Q: The target is an SRPBCC domain-containing protein from Alphaproteobacteria.

Target sequence: MASRTDPGRLQDDELLIVRTFEAPVALVFRVWQVRDHMIRWLGPKDFTCTHLEMDFRPGGKWRACIASANHGTYWMRGEYREIEPNSRIVYTFLWEDGDDQPGIETLVTVTLAEKQGKTVQSFHQAPFLSVESRDGHVGGWSECFERERTYAERLAREGNWDA

Starting minibinder: SLEEDLEIILIILSAANGYAKDPGNLFSPDNPEDVEYVKSMSKEELKEIIEKYMDDPEDFLEDYFKER

Folding the sequences together gives this model.
Amino acid sequence: MASRTDPGRLQDDELLIVRTFEAPVALVFRVWQVRDHMIRWLGPKDFTCTHLEMDFRPGGKWRACIASANHGTYWMRGEYREIEPNSRIVYTFLWEDGDDQPGIETLVTVTLAEKQGKTVQSFHQAPFLSVESRDGHVGGWSECFERERTYAERLAREGNWDA
Amino acid sequence: SLEEDLEIILIILSAANGYAKDPGNLFSPDNPEDVEYVKSMSKEELKEIIEKYMDDPEDFLEDYFKER
């Protein structure tokens, strides 16, 4: 086994966002897994996800569109690489035709852990072409994950996990 | 529990150490060497990493060090 280096050294071309949700891990995994859930929270504030297709399996493809009257319309796509139920989702991500990182493939790793009925979600994405692009994505994903929180926590309180 | 806490810490360490670029750097709660690495971290080292990345680090750190 190779020696580990000193952790906590996220590079400038990476982002990491960690959030704690008041929802069971199976529910948080489900809102990523089920197209009719994910379409309801995907996108920053002021955006609507107007299209989402996803083949949720290793090797399956996904494609989505988010739109805002103030910010325009953006298409993104990728491919799922690893899926471990309730634990991990790894997929590729690229913007199709935007001005920022168009056609540049990144890798997203989502990992989930449960503590006392709550979920810790870790979201990692790399590489970004610049710190400015990375920081913009941190902003966008942070808003997106607050929508995810509101959605998932509501489902948990209501006790009905159907879309 | 300590097991839940260790899993959370190891997830954050894997991501922060760039495991998305190299899967061989993945920390795992099933690997005793990785678990011992986390247990050997100083309070200051762990606090720095958790405060940098978690959205509610104080409750997590309070619980972790209370139970250690």

A: All structures and effects on binding here are computed predictions, not measurements.

Q: Is predicted binding up, down or flat after E to D at binder position 33?

A: Flat, so the starting design remains the parent, the best so far. On helix 2, E33 only grazes target M1, and the shorter aspartate keeps the charge without a steady contact. There seems little to lose here.

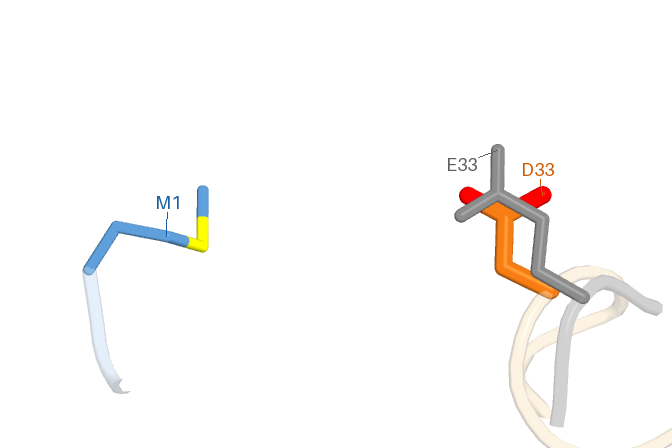
E to D at position 33 near target M1, with the old side chain gray, the new one orange and target residues blue. These views use one predicted model apiece and draw its polar contacts as dashes; the text goes by what most predictions agree on, which may be fewer bonds.

Q: What is the expected outcome of K to R at position 21, G to E at 24 and L to E at 26?

A: Binding is likely improved, and this variant becomes the parent. All three positions lie in a loop. K21 forms a salt bridge with target E14, whereas arginine, with its broad charged end, bridges target D13 and E14 and rests against E14. Positions 24 and 26 have marginal contact at most, before or after, and binder A20 leaves target H124. Arginine is a plausible contributor, but this variant does not isolate it.

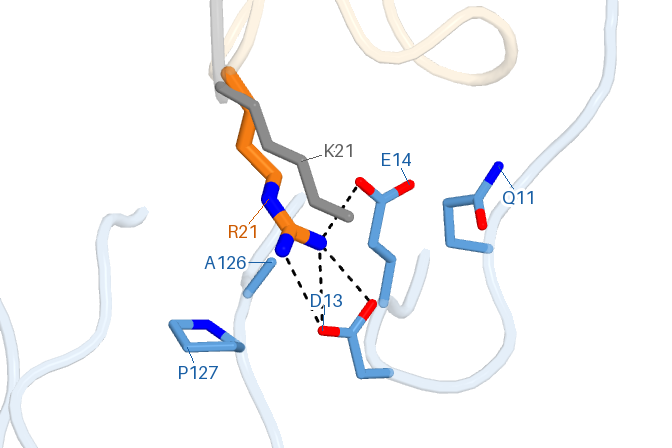
K to R at position 21, with target D13, E14 and A126.

Q: Is the modelled effect on affinity positive, negative or null for I to R at position 8, N to S at 25 and F to Y at 27?

A: Strongly negative, with no reliable bound arrangement, so the parent stays. I8 on helix 1 lies against target K115 and V120, while loop residues N25 and F27 only skim the target's N-terminus. A positive charge beside that lysine and valine may be the trouble, though the other substitutions could contribute.

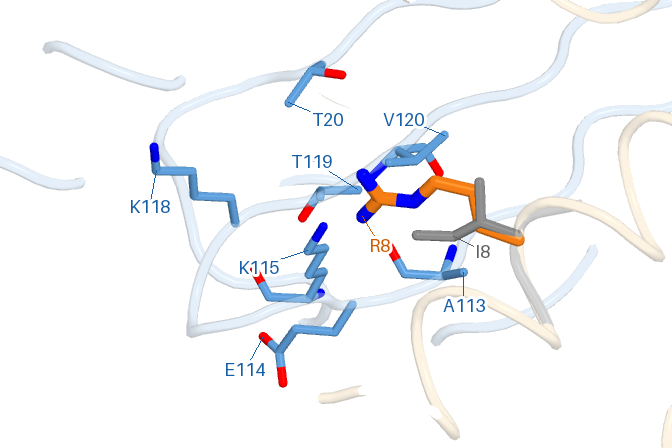
I to R at position 8, laid onto the parent's pose, with target K115 and V120.

Q: Is R to L at position 68 an upgrade for binding?

A: Yes, it is a predicted upgrade and is carried forward. Neither residue makes steady target contact from the binder's C-terminus. Elsewhere, backbone hydrogen bonds appear between binder E26 and target R4, and binder Y53 and target R19, so the benefit may be indirect.

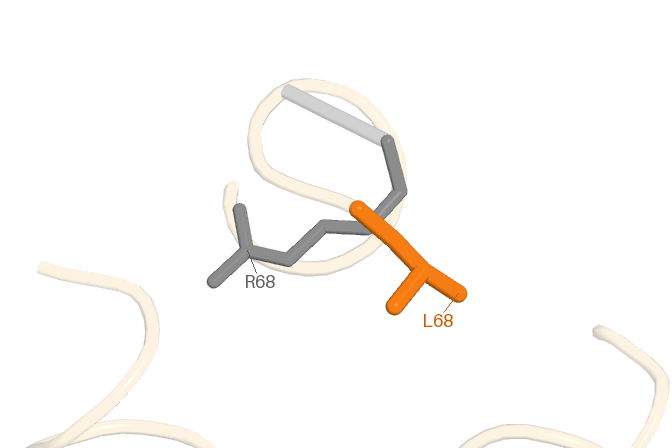
R to L at position 68, with no target residue close enough to draw.

Q: Compared with that parent, does K to L at position 47 improve binding?

A: Yes, predicted binding improves, making this the new parent. Neither side chain on helix 3 steadily touches the target, so contacts do not explain the gain.

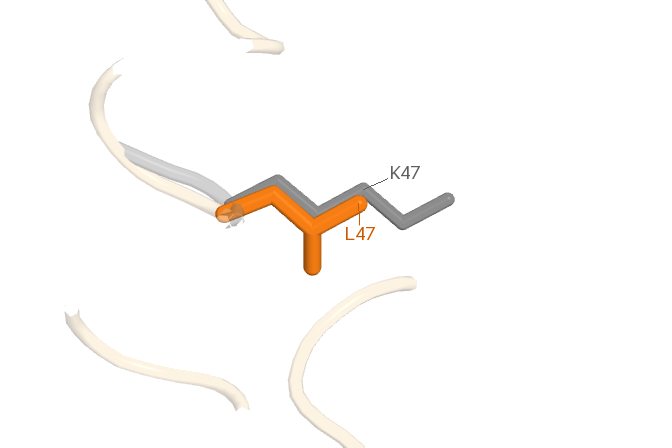
K to L at position 47, with no target residue within drawing range.

Q: Up, down or flat after I to F at position 12, N to E at 17 and I to F at 49?

A: Predicted binding is far down, and the variant, which cannot be placed with confidence, is dropped. In the parent, I12 and N17 on helix 1 respectively touch target V18 and hydrogen-bond to target T5, while I49 on helix 3 meets target G8. Two bulky rings and a new charge may disrupt this fit, but their effects cannot be separated.

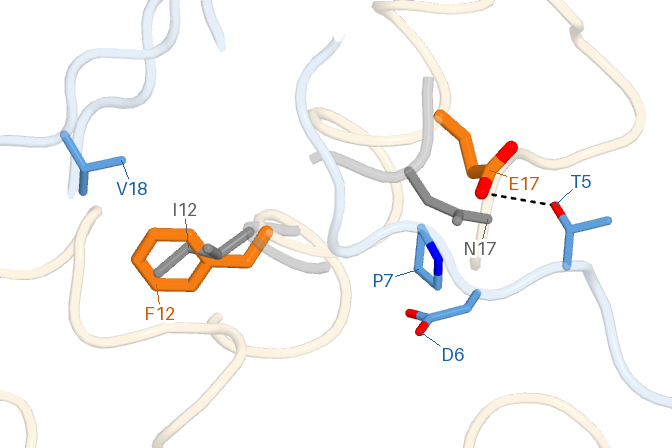
N to E at position 17 and I to F at 12, with target T5, D6, P7 and V18.

Q: What is expected from E to P at position 24, Y to F at 37 and D to F at 63?

A: Binding is likely much impaired, with no dependable pose, so the parent stands. Loop residue E24 has no steady partner, but Y37 on helix 2 rests on target P7, and D63 on helix 4 forms a salt bridge with target K115. Losing that charge pair could hurt, as could stiffening the loop or removing the tyrosine hydroxyl.

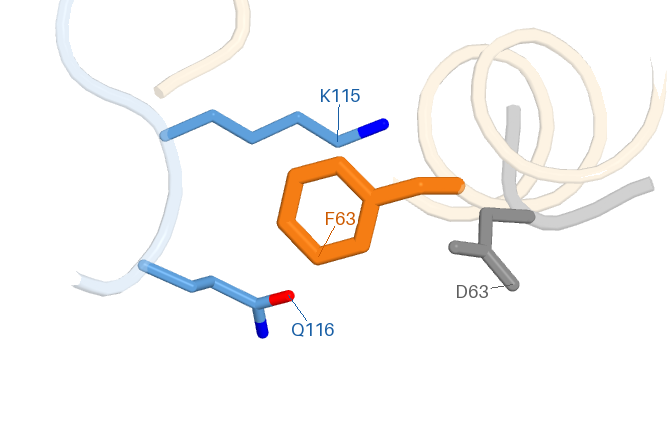
D to F at position 63, with target K115 and Q116.

Q: Is the effect of D to S at position 55 positive, negative or null?

A: Negative for computed affinity, so aspartate stays. From its loop, D55 hydrogen-bonds to the backbone of target V18 and T20, lies against R19 and forms a salt bridge with R149. Small, neutral serine merely brushes target V18. New contacts from binder R21 and F60 apparently cannot compensate, and binder E4 also loses contacts.

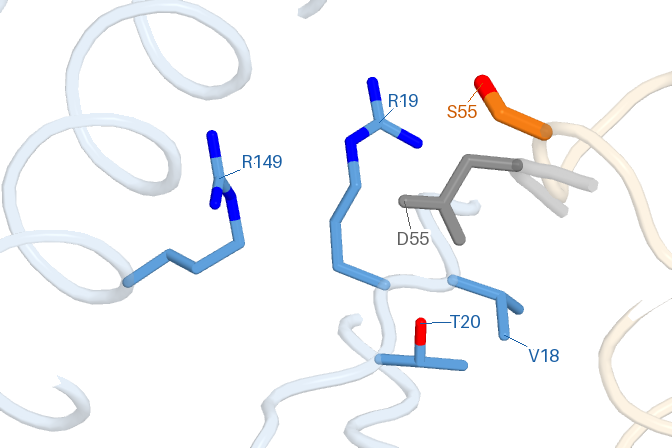
D to S at position 55, with target V18, R19, T20 and R149.

Q: Is M to V at position 54 an upgrade?

A: No, it is a large predicted downgrade and is discarded. Loop residue M54 sits against target V18, which the shorter, branched valine hardly reaches. Binder I12 and Y53 also lose contacts with that residue. Despite gains elsewhere, this suggests that methionine's reach helps seat the binder on the target strand.

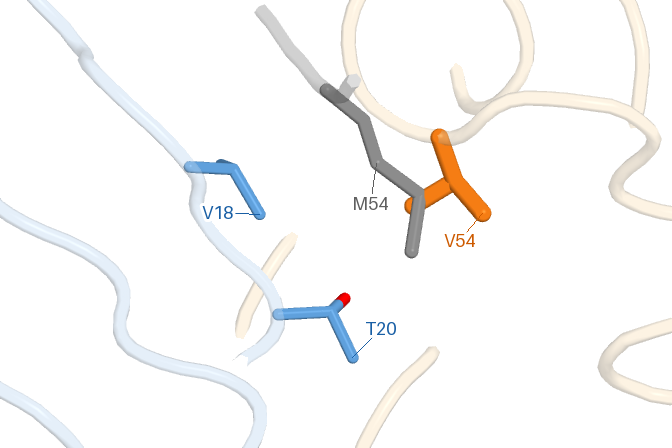
M to V at position 54, with target V18 and T20.

Q: Does A to E at position 16 improve binding over the parent?

A: No, predicted binding declines, and alanine is retained. On helix 1, A16 nestles against target G8 and shares a backbone hydrogen bond with target L10. Glutamate only skims that loop, probably because a long, charged side chain hinders close approach. Binder Y19 gains contacts with target R88, but binder D55 loses its backbone bond with target V18.

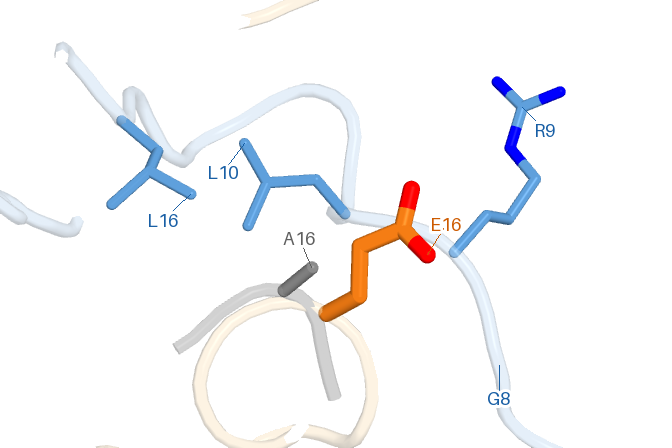
A to E at position 16, with target G8, R9, L10 and L16.

Q: Is binding up, down or flat after I to V at position 49?

A: Flat in the prediction, so the parent is unchanged. Both side chains contact target G8 from helix 3, suggesting that isoleucine's extra carbon adds little.

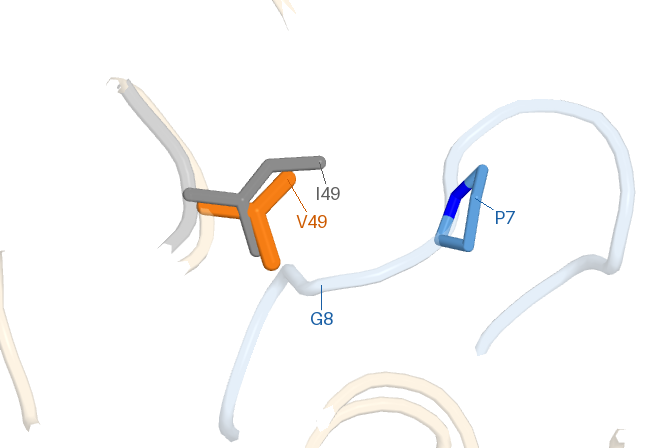
I to V at position 49, with target P7 and G8.

Q: What is the expected outcome of I to K at position 8?

A: Binding is likely severely impaired, and isoleucine stays. Packing against target K115 and V120 dwindles to a glancing contact with K115. The binder shifts, and its E4 loses hold of target E114, K115 and Q116. Together with the earlier arginine variant, this suggests that the site prefers a nonpolar side chain to a positive one.

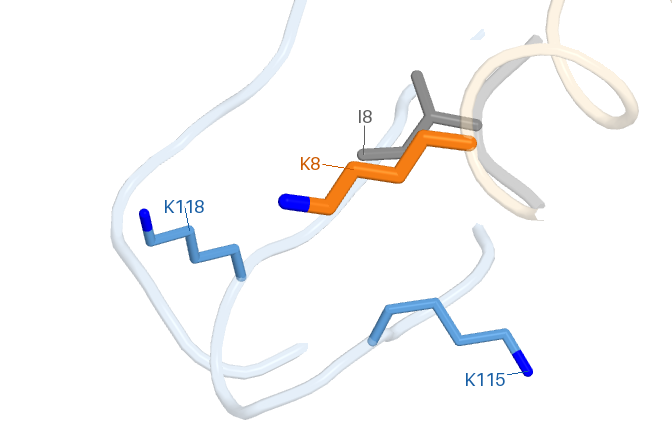
I to K at position 8, with the parent laid onto the new pose near target K115 and K118.

Q: On the current parent, is E to D at position 33 positive, negative or null?

A: Null for predicted affinity, as before, and it is not adopted. Neither acid steadily contacts the target, which fits a tolerant position.

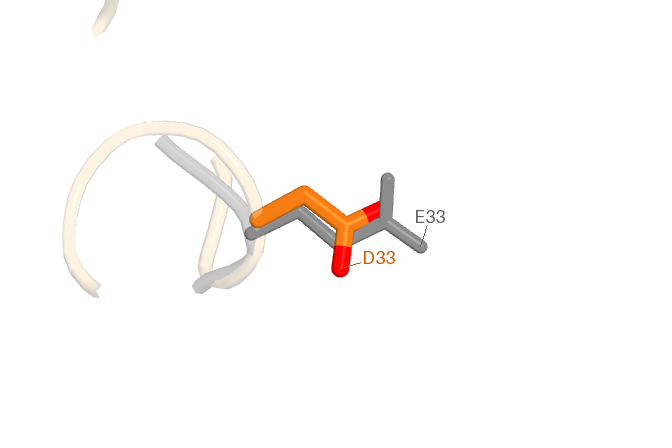
E to D at position 33, with no target residue near enough to show.

Q: Is F to M at position 60 an upgrade?

A: No, it is a large downgrade in modelled binding, so phenylalanine remains. F60 on helix 4 leans on target K115. Methionine keeps that contact, adds a backbone hydrogen bond there and reaches target T20, so local contacts do not explain the drop. The cost may lie elsewhere: binder E4 loses target E114 and Q116, and binder Y53 loses its bond to target R19.

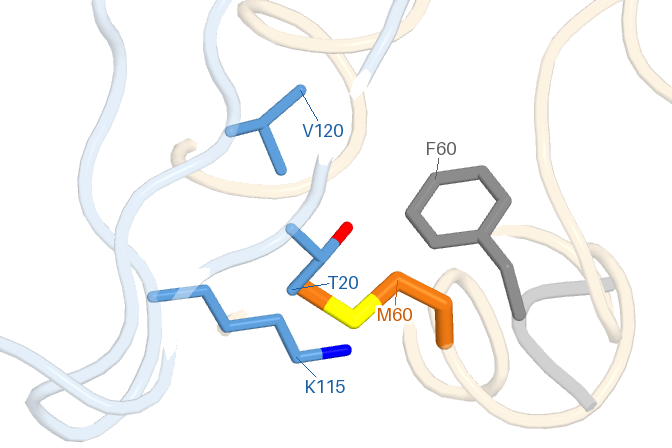
F to M at position 60, with target T20, K115 and V120.

Q: Does I to F at position 11 improve on the parent?

A: No, predicted binding is on a par, and the parent is kept. I11 on helix 1 touches target T111, while the ring also reaches target L112, A113, V120 and S122. Binder E4 loses contacts, however, perhaps cancelling the benefit of broader packing.

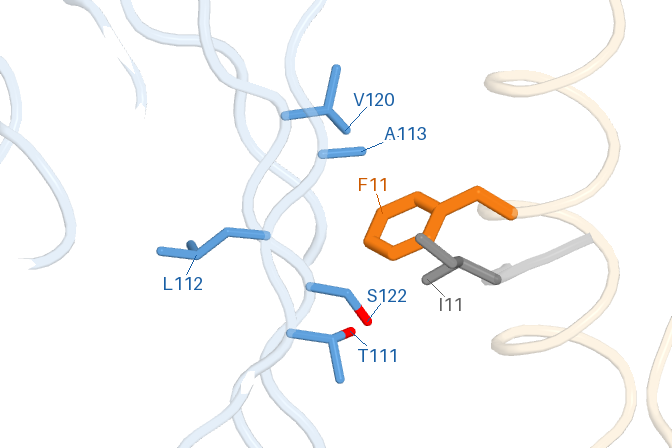
I to F at position 11, with target T111, L112, A113, V120 and S122.

Q: Up, down or flat after Y to F at position 53?

A: Predicted binding is sharply down, with no trustworthy pose, so tyrosine stays. Y53 on helix 3 lies against target L10 and L16 and makes backbone hydrogen bonds with target V18 and R19. Phenylalanine lacks only the hydroxyl, implying that this group matters, although these contacts do not establish why.

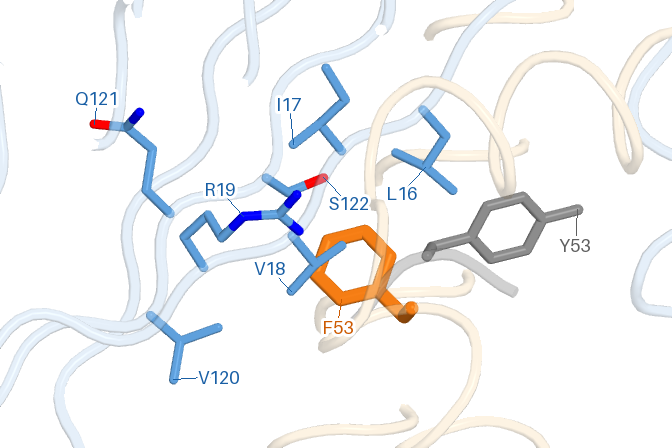
Y to F at position 53, laid onto the parent's pose, with target L16, V18, R19 and S122.

Q: What is expected from L to Y at position 13?

A: Binding is likely greatly impaired, and the variant is set aside. L13 on helix 1 scarcely reaches target P7. Tyrosine settles against that proline, as does binder N17, but binder Y37 loses it, and binder Y53 and D55 each lose a backbone bond to the target. The larger ring may displace its neighbors.

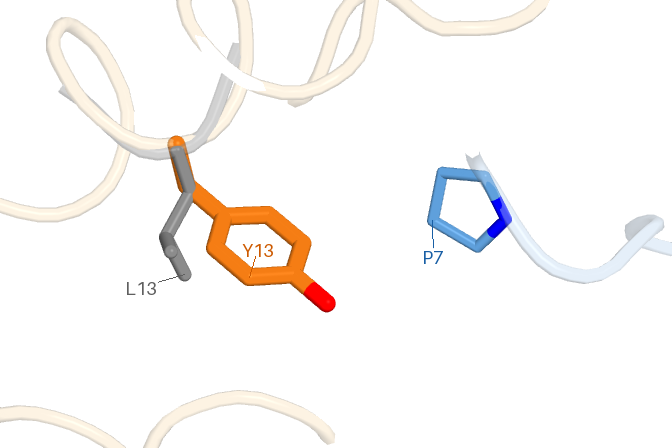
L to Y at position 13, with target P7.

Q: Is the effect of R to K at position 21 positive, negative or null?

A: Negative for predicted affinity, so arginine is kept. Lysine still bridges target D13 and E14 but loses contact with target A126, and binder D55 loses its backbone bond with target V18. This isolated reversal suggests that arginine's shape and reach contribute beyond its charge.

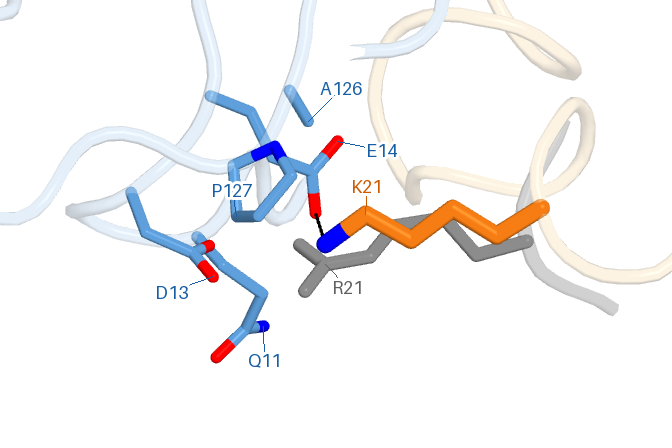
R to K at position 21, with target D13, E14 and A126.

Q: Which design is best overall?

A: The one combining K to R at position 21, G to E at 24, L to E at 26, K to L at 47 and R to L at 68. Its interface is confidently modelled, and its predicted binding is far better than the starting design's.

Final sequence: SLEEDLEIILIILSAANGYARDPENEFSPDNPEDVEYVKSMSKEELLEIIEKYMDDPEDFLEDYFKEL

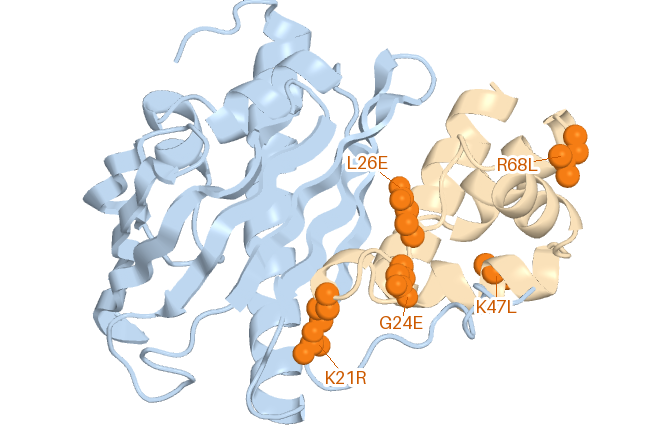
The final complex, with the target pale blue, the binder pale orange and side chains that differ from the start as orange spheres.

Q: What does this target want from a binder?

A: The predictions favor nonpolar packing and backbone hydrogen bonds along the target's strands, flanked by salt bridges. Single substitutions support binder Y53 with its hydroxyl, long M54 and acidic D55 along target L16 to T20. They also support nonpolar I8 and aromatic F60 near target K115, small A16 by target G8, and R21 facing target D13 and E14. Binder D5 and D63 pair with target K115, though neither is tested alone. Leucines at binder positions 47 and 68 help without steady target contact.

The predictions argue against positive charge at binder position 8, tyrosine at 13, glutamate at 16, and trimming the side chains at 53 to 55. Extra local contact, as at positions 11, 13 and 60, brings no predicted gain in these variants, where contacts elsewhere give way.